# Swapping side chains on a nanobody against TON_1344

The target is UPF0200 protein TON_1344 from *Thermococcus onnurineus*.

Target sequence: MIIIVTGMPGSGKSKIVKEFEKRGVPSVSMGDVVREETAKRGLELTKENVAKVSIRLRQELGQNAVAKLAVEKVRELLRKNKVVVIDGVRSLDEVGTFRSAFPGEEIIIVAVHTPPHMRFERLKARGRHDDPQSWEDFEERDWKELKFGIGNVIAMADYMIVNDCPKEEYERRVQELVEKILAEH

Starting nanobody, numbered sequentially along the chain: QVQLQESGGGLVQAGGSLRLSCTTSGFFFSNAMLSWFRQAPGEEREFVGRIIGFGGSTRYADSVKGRFTISRDNAKNTFYLQMNSLKTEDTAVYYCAADILGSDGEYWGQGTQVTVSS

The two are predicted to dock like this:
């Protein structure tokens, strides 16, 4: 079984991935695939170099290059694990790549929704290097994610969790959701 | 079919003002990021500013911040670049562009010349 966890930046999808990991379910991050490839090419892990490698991968392997590389990591994990999580899927084309590569596997999409103003405040407070510090940067990042097709992936989710509540309540909702998914599948 | 056409370019004295228009067809502004770029002779094309159609937020290059303003009129399918306190270094061909949800790449106008004389 493959579980795709998706959501707009700052929605809180990382808590879902971590809950699966606590239960012995390994994960593949689409972003980590590109970072690993950047390091393999002997480049420093900067935003610029990661972006350049992402472009080169698409030139070498086509528009679904990152998904194709992630398929190999997922295949390796499925030899030893019944369930694998994929984090960072942003288009239905990428979902389709995984469906074609794993025709015998059930694929479940889990989406997280959080209102944009809450996502902005969380990302601003987090203050990572690439987190938006202004509403203008935040809206531009959301535009890029929507342009990629993440809105279509979210709309086609099998499970939806809303993160509009205090942290402790969200953590309970996440635990219940993960238990439900693993019990039903 | 997506189309963009700039107008309103010309000759203006330093310190003056000019308003460029970009008339569009074939898409809704709410589905687009709308931008202005410029290119001086022998230089690379330079970002001037943009407006996100959905939320309406704007961003400007540091060189024009506080002097230039982007606005839109959805009813006329037109967006604008208001240029105030013009300088000779603002002399360039100005291009409008749209990045549209559901399409690959950007759409560009043909450009309009702005010349700022001292």

All structures and binding outcomes here are computed predictions, and none comes from an experiment.

## Arg50→Asn + Gly55→His

With Arg50→Asn + Gly55→His, predicted binding comes out far weaker than for the starting design, our first incumbent. In the binder's CDR2 loop, Arg50 forms a salt bridge with target Glu140 and a hydrogen bond to the backbone of target Glu136, while Gly55 grazes target Glu139. The new design has no reliable pose. Short, neutral asparagine cannot replace that salt bridge, though the histidine may also hurt.

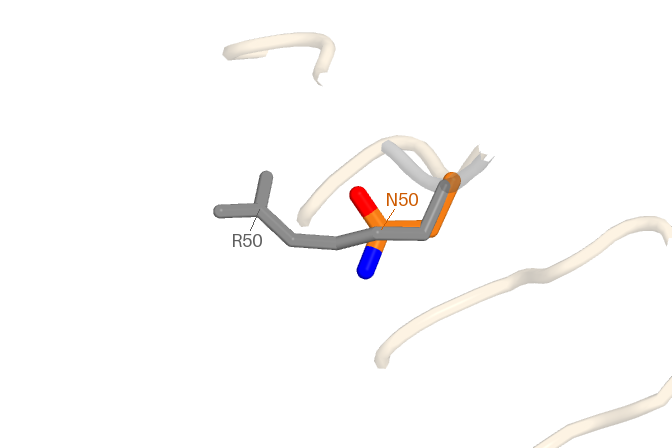
Arg50→Asn with the old binder overlaid on the new pose, old side chain gray and new orange; target residues, blue elsewhere, are too distant to draw. Here and below, any dashes link polar atoms that lie close in one sampled model; only those that persist from model to model count as bonds in the text.

## Met33→Phe + Arg59→Lys

The modelled interface after Met33→Phe + Arg59→Lys is much less stable. In the incumbent, Met33 of CDR1 rests against target Trp143, and Arg59 of CDR2 pairs with target Asp137 and Glu140. The variant cannot be placed with confidence. A rigid ring may fit worse than flexible methionine, or lysine may fail to span the acids as arginine's broad tip does.

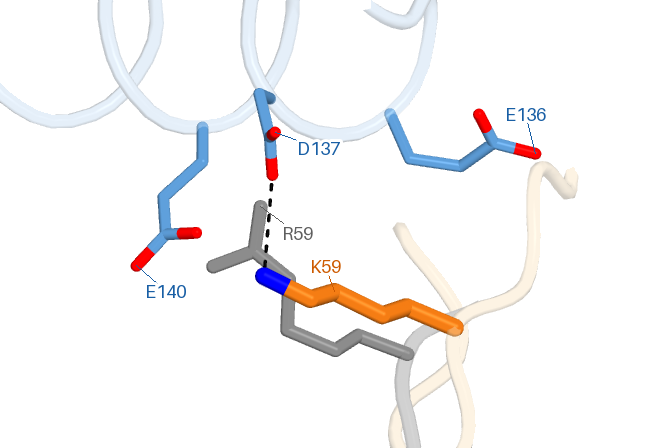
Arg59→Lys with target Glu136, Asp137 and Glu140.

## Gly55→Ser

Gly55→Ser likely favors complex formation, and this design becomes the incumbent. Like glycine, the CDR2 serine only brushes target Glu139, so its own contacts don't explain the gain. Elsewhere, binder Arg59 settles against target Glu136 as binder Ser57 lets go of it. Target Lys147 gains packing from binder Asp99 and a hydrogen bond from the backbone of binder Gly105. Serine may act indirectly by restricting the loop's shape.

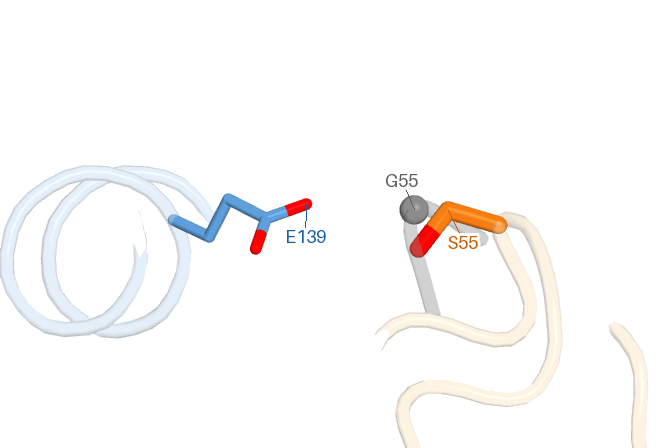
Gly55→Ser beside target Glu139.

## Ala32→Gly + Asp104→Pro

Bearing Ala32→Gly + Asp104→Pro, the nanobody is predicted to bind far less strongly. Both original residues make only glancing contact, Ala32 of CDR1 with target Trp143 and Asp104 of CDR3 with target Gln63. No dependable pose emerges afterward. The cause may lie in the backbone, which glycine loosens and proline constrains.

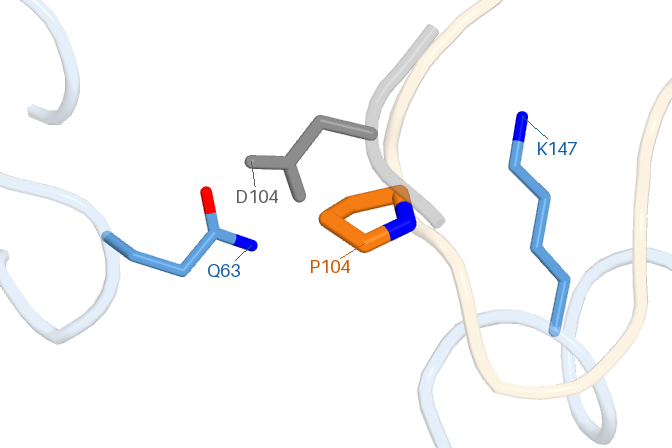
Asp104→Pro with target Gln63 and Lys147.

## Gly105→Asn

With Gly105→Asn, computed binding is weaker than for the incumbent. This CDR3 position loses its backbone hydrogen bond to target Lys147. Binder Arg50 also loses its salt bridge to target Glu140, and binder Ile52 leaves target Trp143. New contacts, including a backbone hydrogen bond between binder Gly102 and target Lys147, apparently fail to compensate.

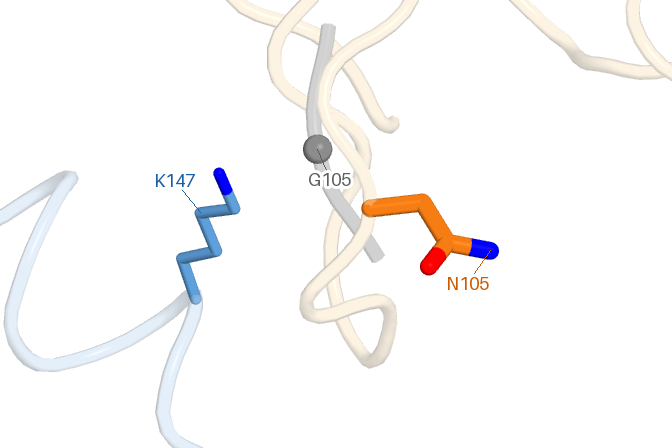
Gly105→Asn beside target Lys147.

## Phe54→Tyr + Asp99→Glu

The predicted interface after Phe54→Tyr + Asp99→Glu is slightly more stable, and both swaps carry forward. In CDR2, Phe54 has no consistent partner, whereas tyrosine leans on target Trp143. In CDR3, Glu99 keeps aspartate's packing and salt bridge with target Lys147 and, being one carbon longer, also reaches Trp143. Binder Met33 gains contact with target Glu140, while binder Gly105 loses its hydrogen bond. Better coverage of the tryptophan may explain the small gain, but neither swap can be credited alone.

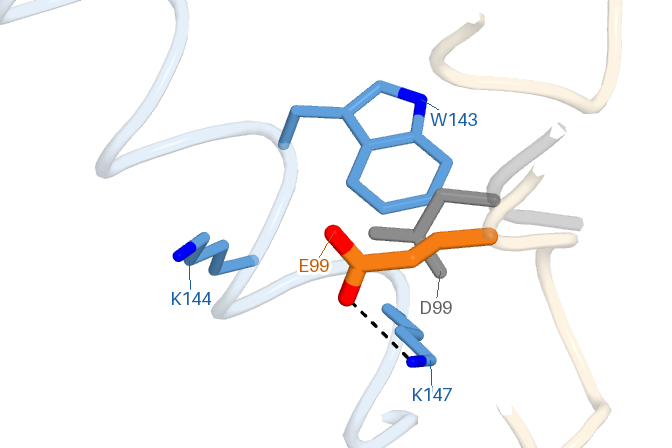
Asp99→Glu with target Trp143, Lys144 and Lys147.

## Glu99→Phe + Gly102→Tyr

Glu99→Phe + Gly102→Tyr likely disfavors complex formation, and heavily. The incumbent's Glu99 pairs with target Lys147, which neighboring binder Gly102 just skims. Phenylalanine removes the complementary charge, and two new rings could crowd CDR3, though the resulting pose is too uncertain to tell.

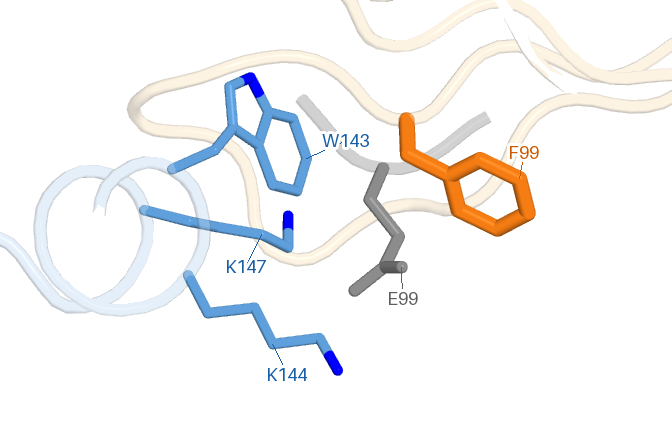
Glu99→Phe with target Trp143, Lys144 and Lys147.

## Ala32→Gly + Met33→Leu

Bearing Ala32→Gly + Met33→Leu, the nanobody is expected to bind about as strongly as before, so the incumbent stays. Leucine, similarly sized and hydrophobic, reproduces methionine's contacts with target Glu140 and Trp143, while binder position 32 remains peripheral. Glycine's apparent harmlessness here casts suspicion on Asp104→Pro in the earlier pairing.

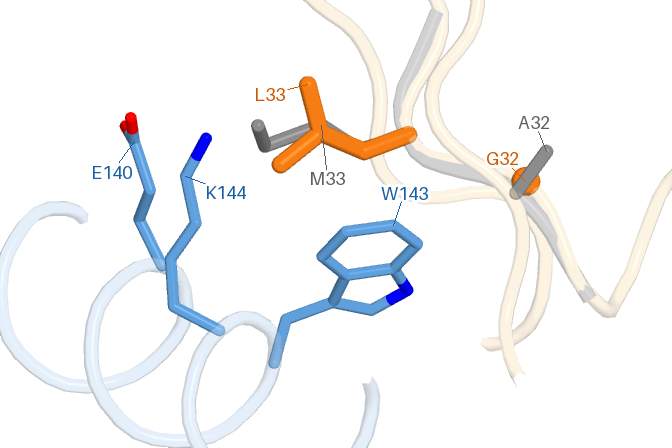
Ala32→Gly + Met33→Leu with target Glu140, Trp143 and Lys144.

## Arg50→Lys

With Arg50→Lys, predicted binding falls below the incumbent's. Lysine keeps the salt bridge to target Glu140 but drops the hydrogen bond to the target's Glu136 backbone. Binder Met33 loses contact with Glu140, and binder Ile52 and Tyr54 both leave target Trp143. Charge alone seems insufficient: arginine's reach and extra hydrogen bond donors may help hold CDR2 in position.

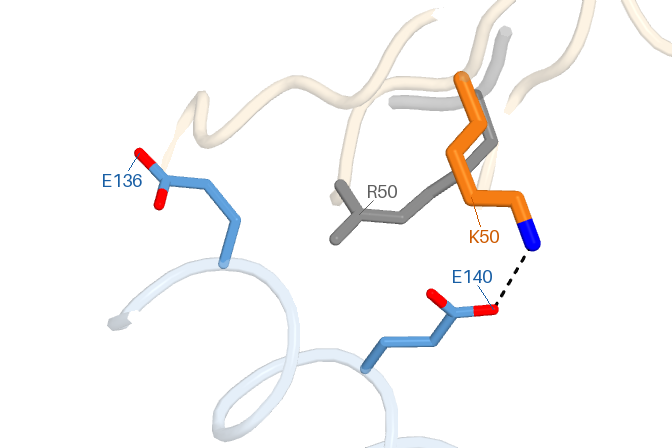
Arg50→Lys with target Glu136 and Glu140.

## Arg59→Tyr + Leu101→His

After Arg59→Tyr + Leu101→His, the computed interface is far less stable. In the incumbent, Arg59 pairs with target Glu140, and Leu101 of CDR3 nestles among target Trp143, Leu146 and Lys147. The variant yields no trustworthy pose. One swap removes a charge and the other puts a polar ring at a hydrophobic contact, so either could be responsible.

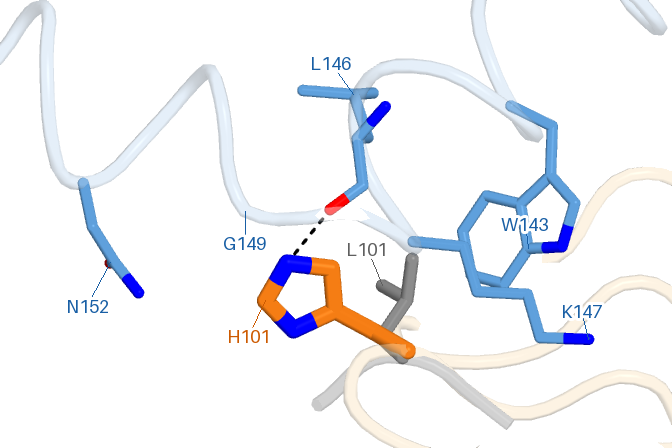
Leu101→His with target Trp143, Leu146, Lys147, Gly149 and Asn152.

## Ala32→Met

Ala32→Met likely works against complex formation. The longer side chain still only grazes target Trp143, while binder Ile52 loses its packing with that ring and binder Glu99 its packing with target Lys147. The added bulk seems to disturb other residues without earning a contact of its own.

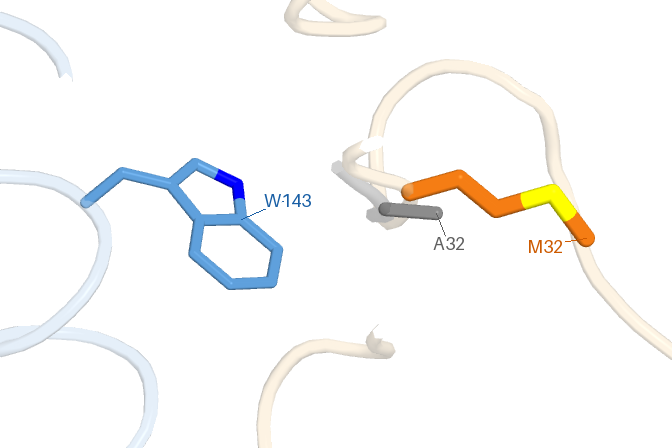
Ala32→Met beside target Trp143.

## Ala32→Ile + Gly105→Gln

Carrying Ala32→Ile + Gly105→Gln, the nanobody is predicted to bind less strongly. Isoleucine stays at the fringe of target Trp143, and glutamine loses glycine's faint contact with target Lys147. Binder Ser55 gives up a hydrogen bond that it makes to target Glu139 in the incumbent. Binder Gly102 gains a backbone hydrogen bond with Lys147, and binder Asp104 a salt bridge with target Arg58, apparently to little avail. As with the single swaps, small residues seem preferable at both positions.

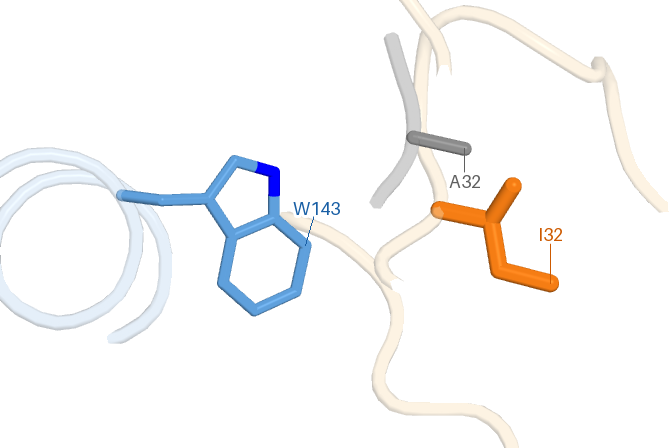
Ala32→Ile beside target Trp143.

## Asp104→Lys

With Asp104→Lys, modelled binding comes out about equal to the incumbent's, and the swap is not kept. Aspartate lies against target Gln63 and hydrogen bonds to it. Lysine stays alongside but trades that bond for a salt bridge with target Asp93, which may be why reversing the charge costs so little.

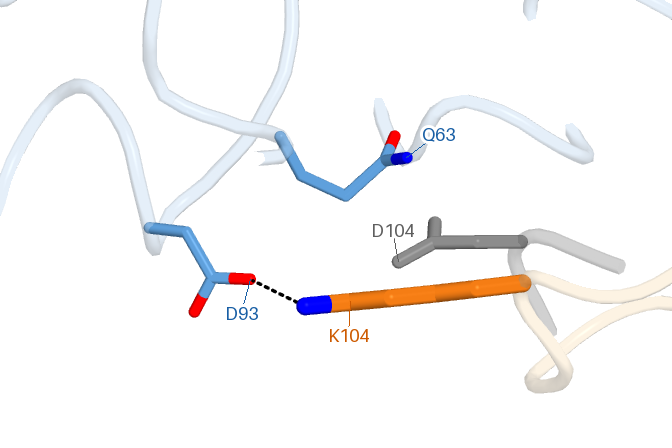
Asp104→Lys with target Gln63 and Asp93.

## Arg50→Trp + Leu101→Val

The predicted interface after Arg50→Trp + Leu101→Val is much less stable, with no convincing pose to inspect. Tryptophan cannot supply arginine's salt bridge to target Glu140, and valine may be too short to match leucine's fit against target Trp143, Leu146 and Lys147. Their separate costs are unknown.

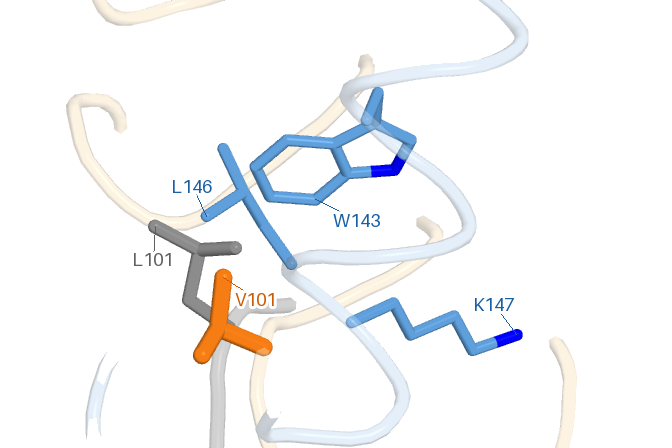
Leu101→Val with target Trp143, Leu146 and Lys147.

## Asn31→Asp + Gly102→Leu

Asn31→Asp + Gly102→Leu likely favors complex formation, making this design the incumbent. Where binder Gly102 hardly meets target Lys147, Leu102 forms a backbone-to-backbone hydrogen bond with it, perhaps because leucine limits the loop's flexibility. In CDR1, position 31 remains at the edge of target Trp143. The new bond is a tempting explanation, but the aspartate may contribute too.

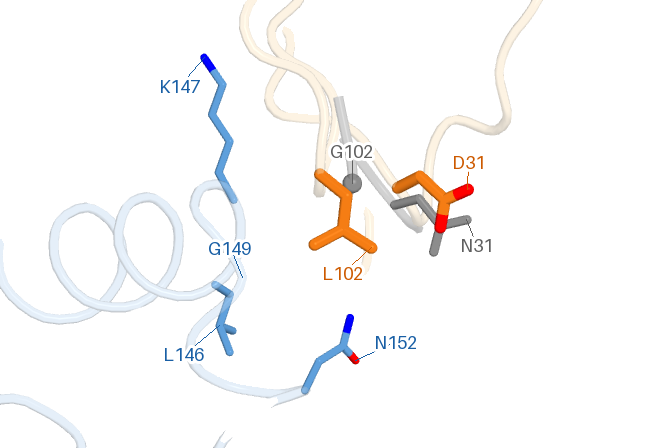
Asn31→Asp + Gly102→Leu with target Leu146, Lys147, Gly149 and Asn152.

## Ser55→Arg + Ser103→Trp

Bearing Ser55→Arg + Ser103→Trp, the nanobody is expected to bind less strongly. Arginine loses serine's hydrogen bond to target Glu139 and finds no lasting partner, despite its complementary charge. The CDR3 tryptophan, like the serine it replaces, merely brushes target Lys147. Among other shifts, binder Ile52 leaves target Trp143, and binder Arg50 loses its bond to target Glu136 and sits near target Lys144, where like charges may repel.

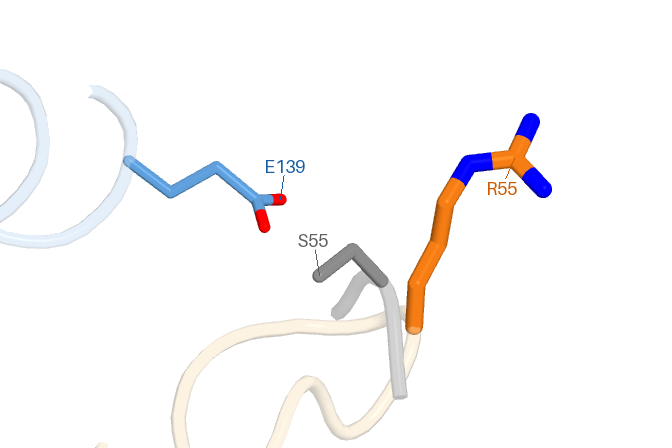
Ser55→Arg beside target Glu139.

## Asn31→Asp + Phe54→Tyr + Gly55→Ser + Asp99→Glu + Gly102→Leu

The best design overall carries these five swaps. Its predicted binding is far better than the starting nanobody's, though its interface is modelled with only moderate confidence.

Final sequence: QVQLQESGGGLVQAGGSLRLSCTTSGFFFSDAMLSWFRQAPGEEREFVGRIIGYSGSTRYADSVKGRFTISRDNAKNTFYLQMNSLKTEDTAVYYCAAEILLSDGEYWGQGTQVTVSS

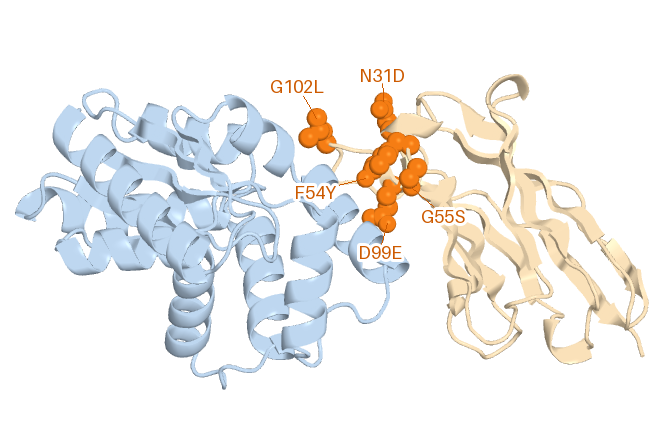
The final complex, with the target pale blue, the binder pale orange and side chains that differ from the start as orange spheres.

## What this target wants

The predictions favor a binder that matches a helical stretch of the target, from its acidic residues past Trp143 to its lysines. Facing target Glu136, Asp137 and Glu140, they favor arginines at binder positions 50 and 59, and even lysine falls short at 50. Small hydroxyl side chains, binder Ser55 and Ser57, supply hydrogen bonds to target Glu139.

Around target Trp143, the favored surface is hydrophobic or aromatic: binder Met33 (leucine appears tolerable), Ile52, Tyr54 and Leu101. Binder Glu99 adds to that packing while pairing with target Lys144 and Lys147, and binder Leu102 bonds to Lys147 backbone to backbone. Binder position 104 accepts either aspartate or lysine.

The predictions argue against enlarging binder Ala32 or Gly105 and against replacing Arg50. With less certainty, since these swaps come in pairs, they also discourage bulk at 55, proline at 104, removing the charge at 59 or 99, and making Leu101 shorter or more polar.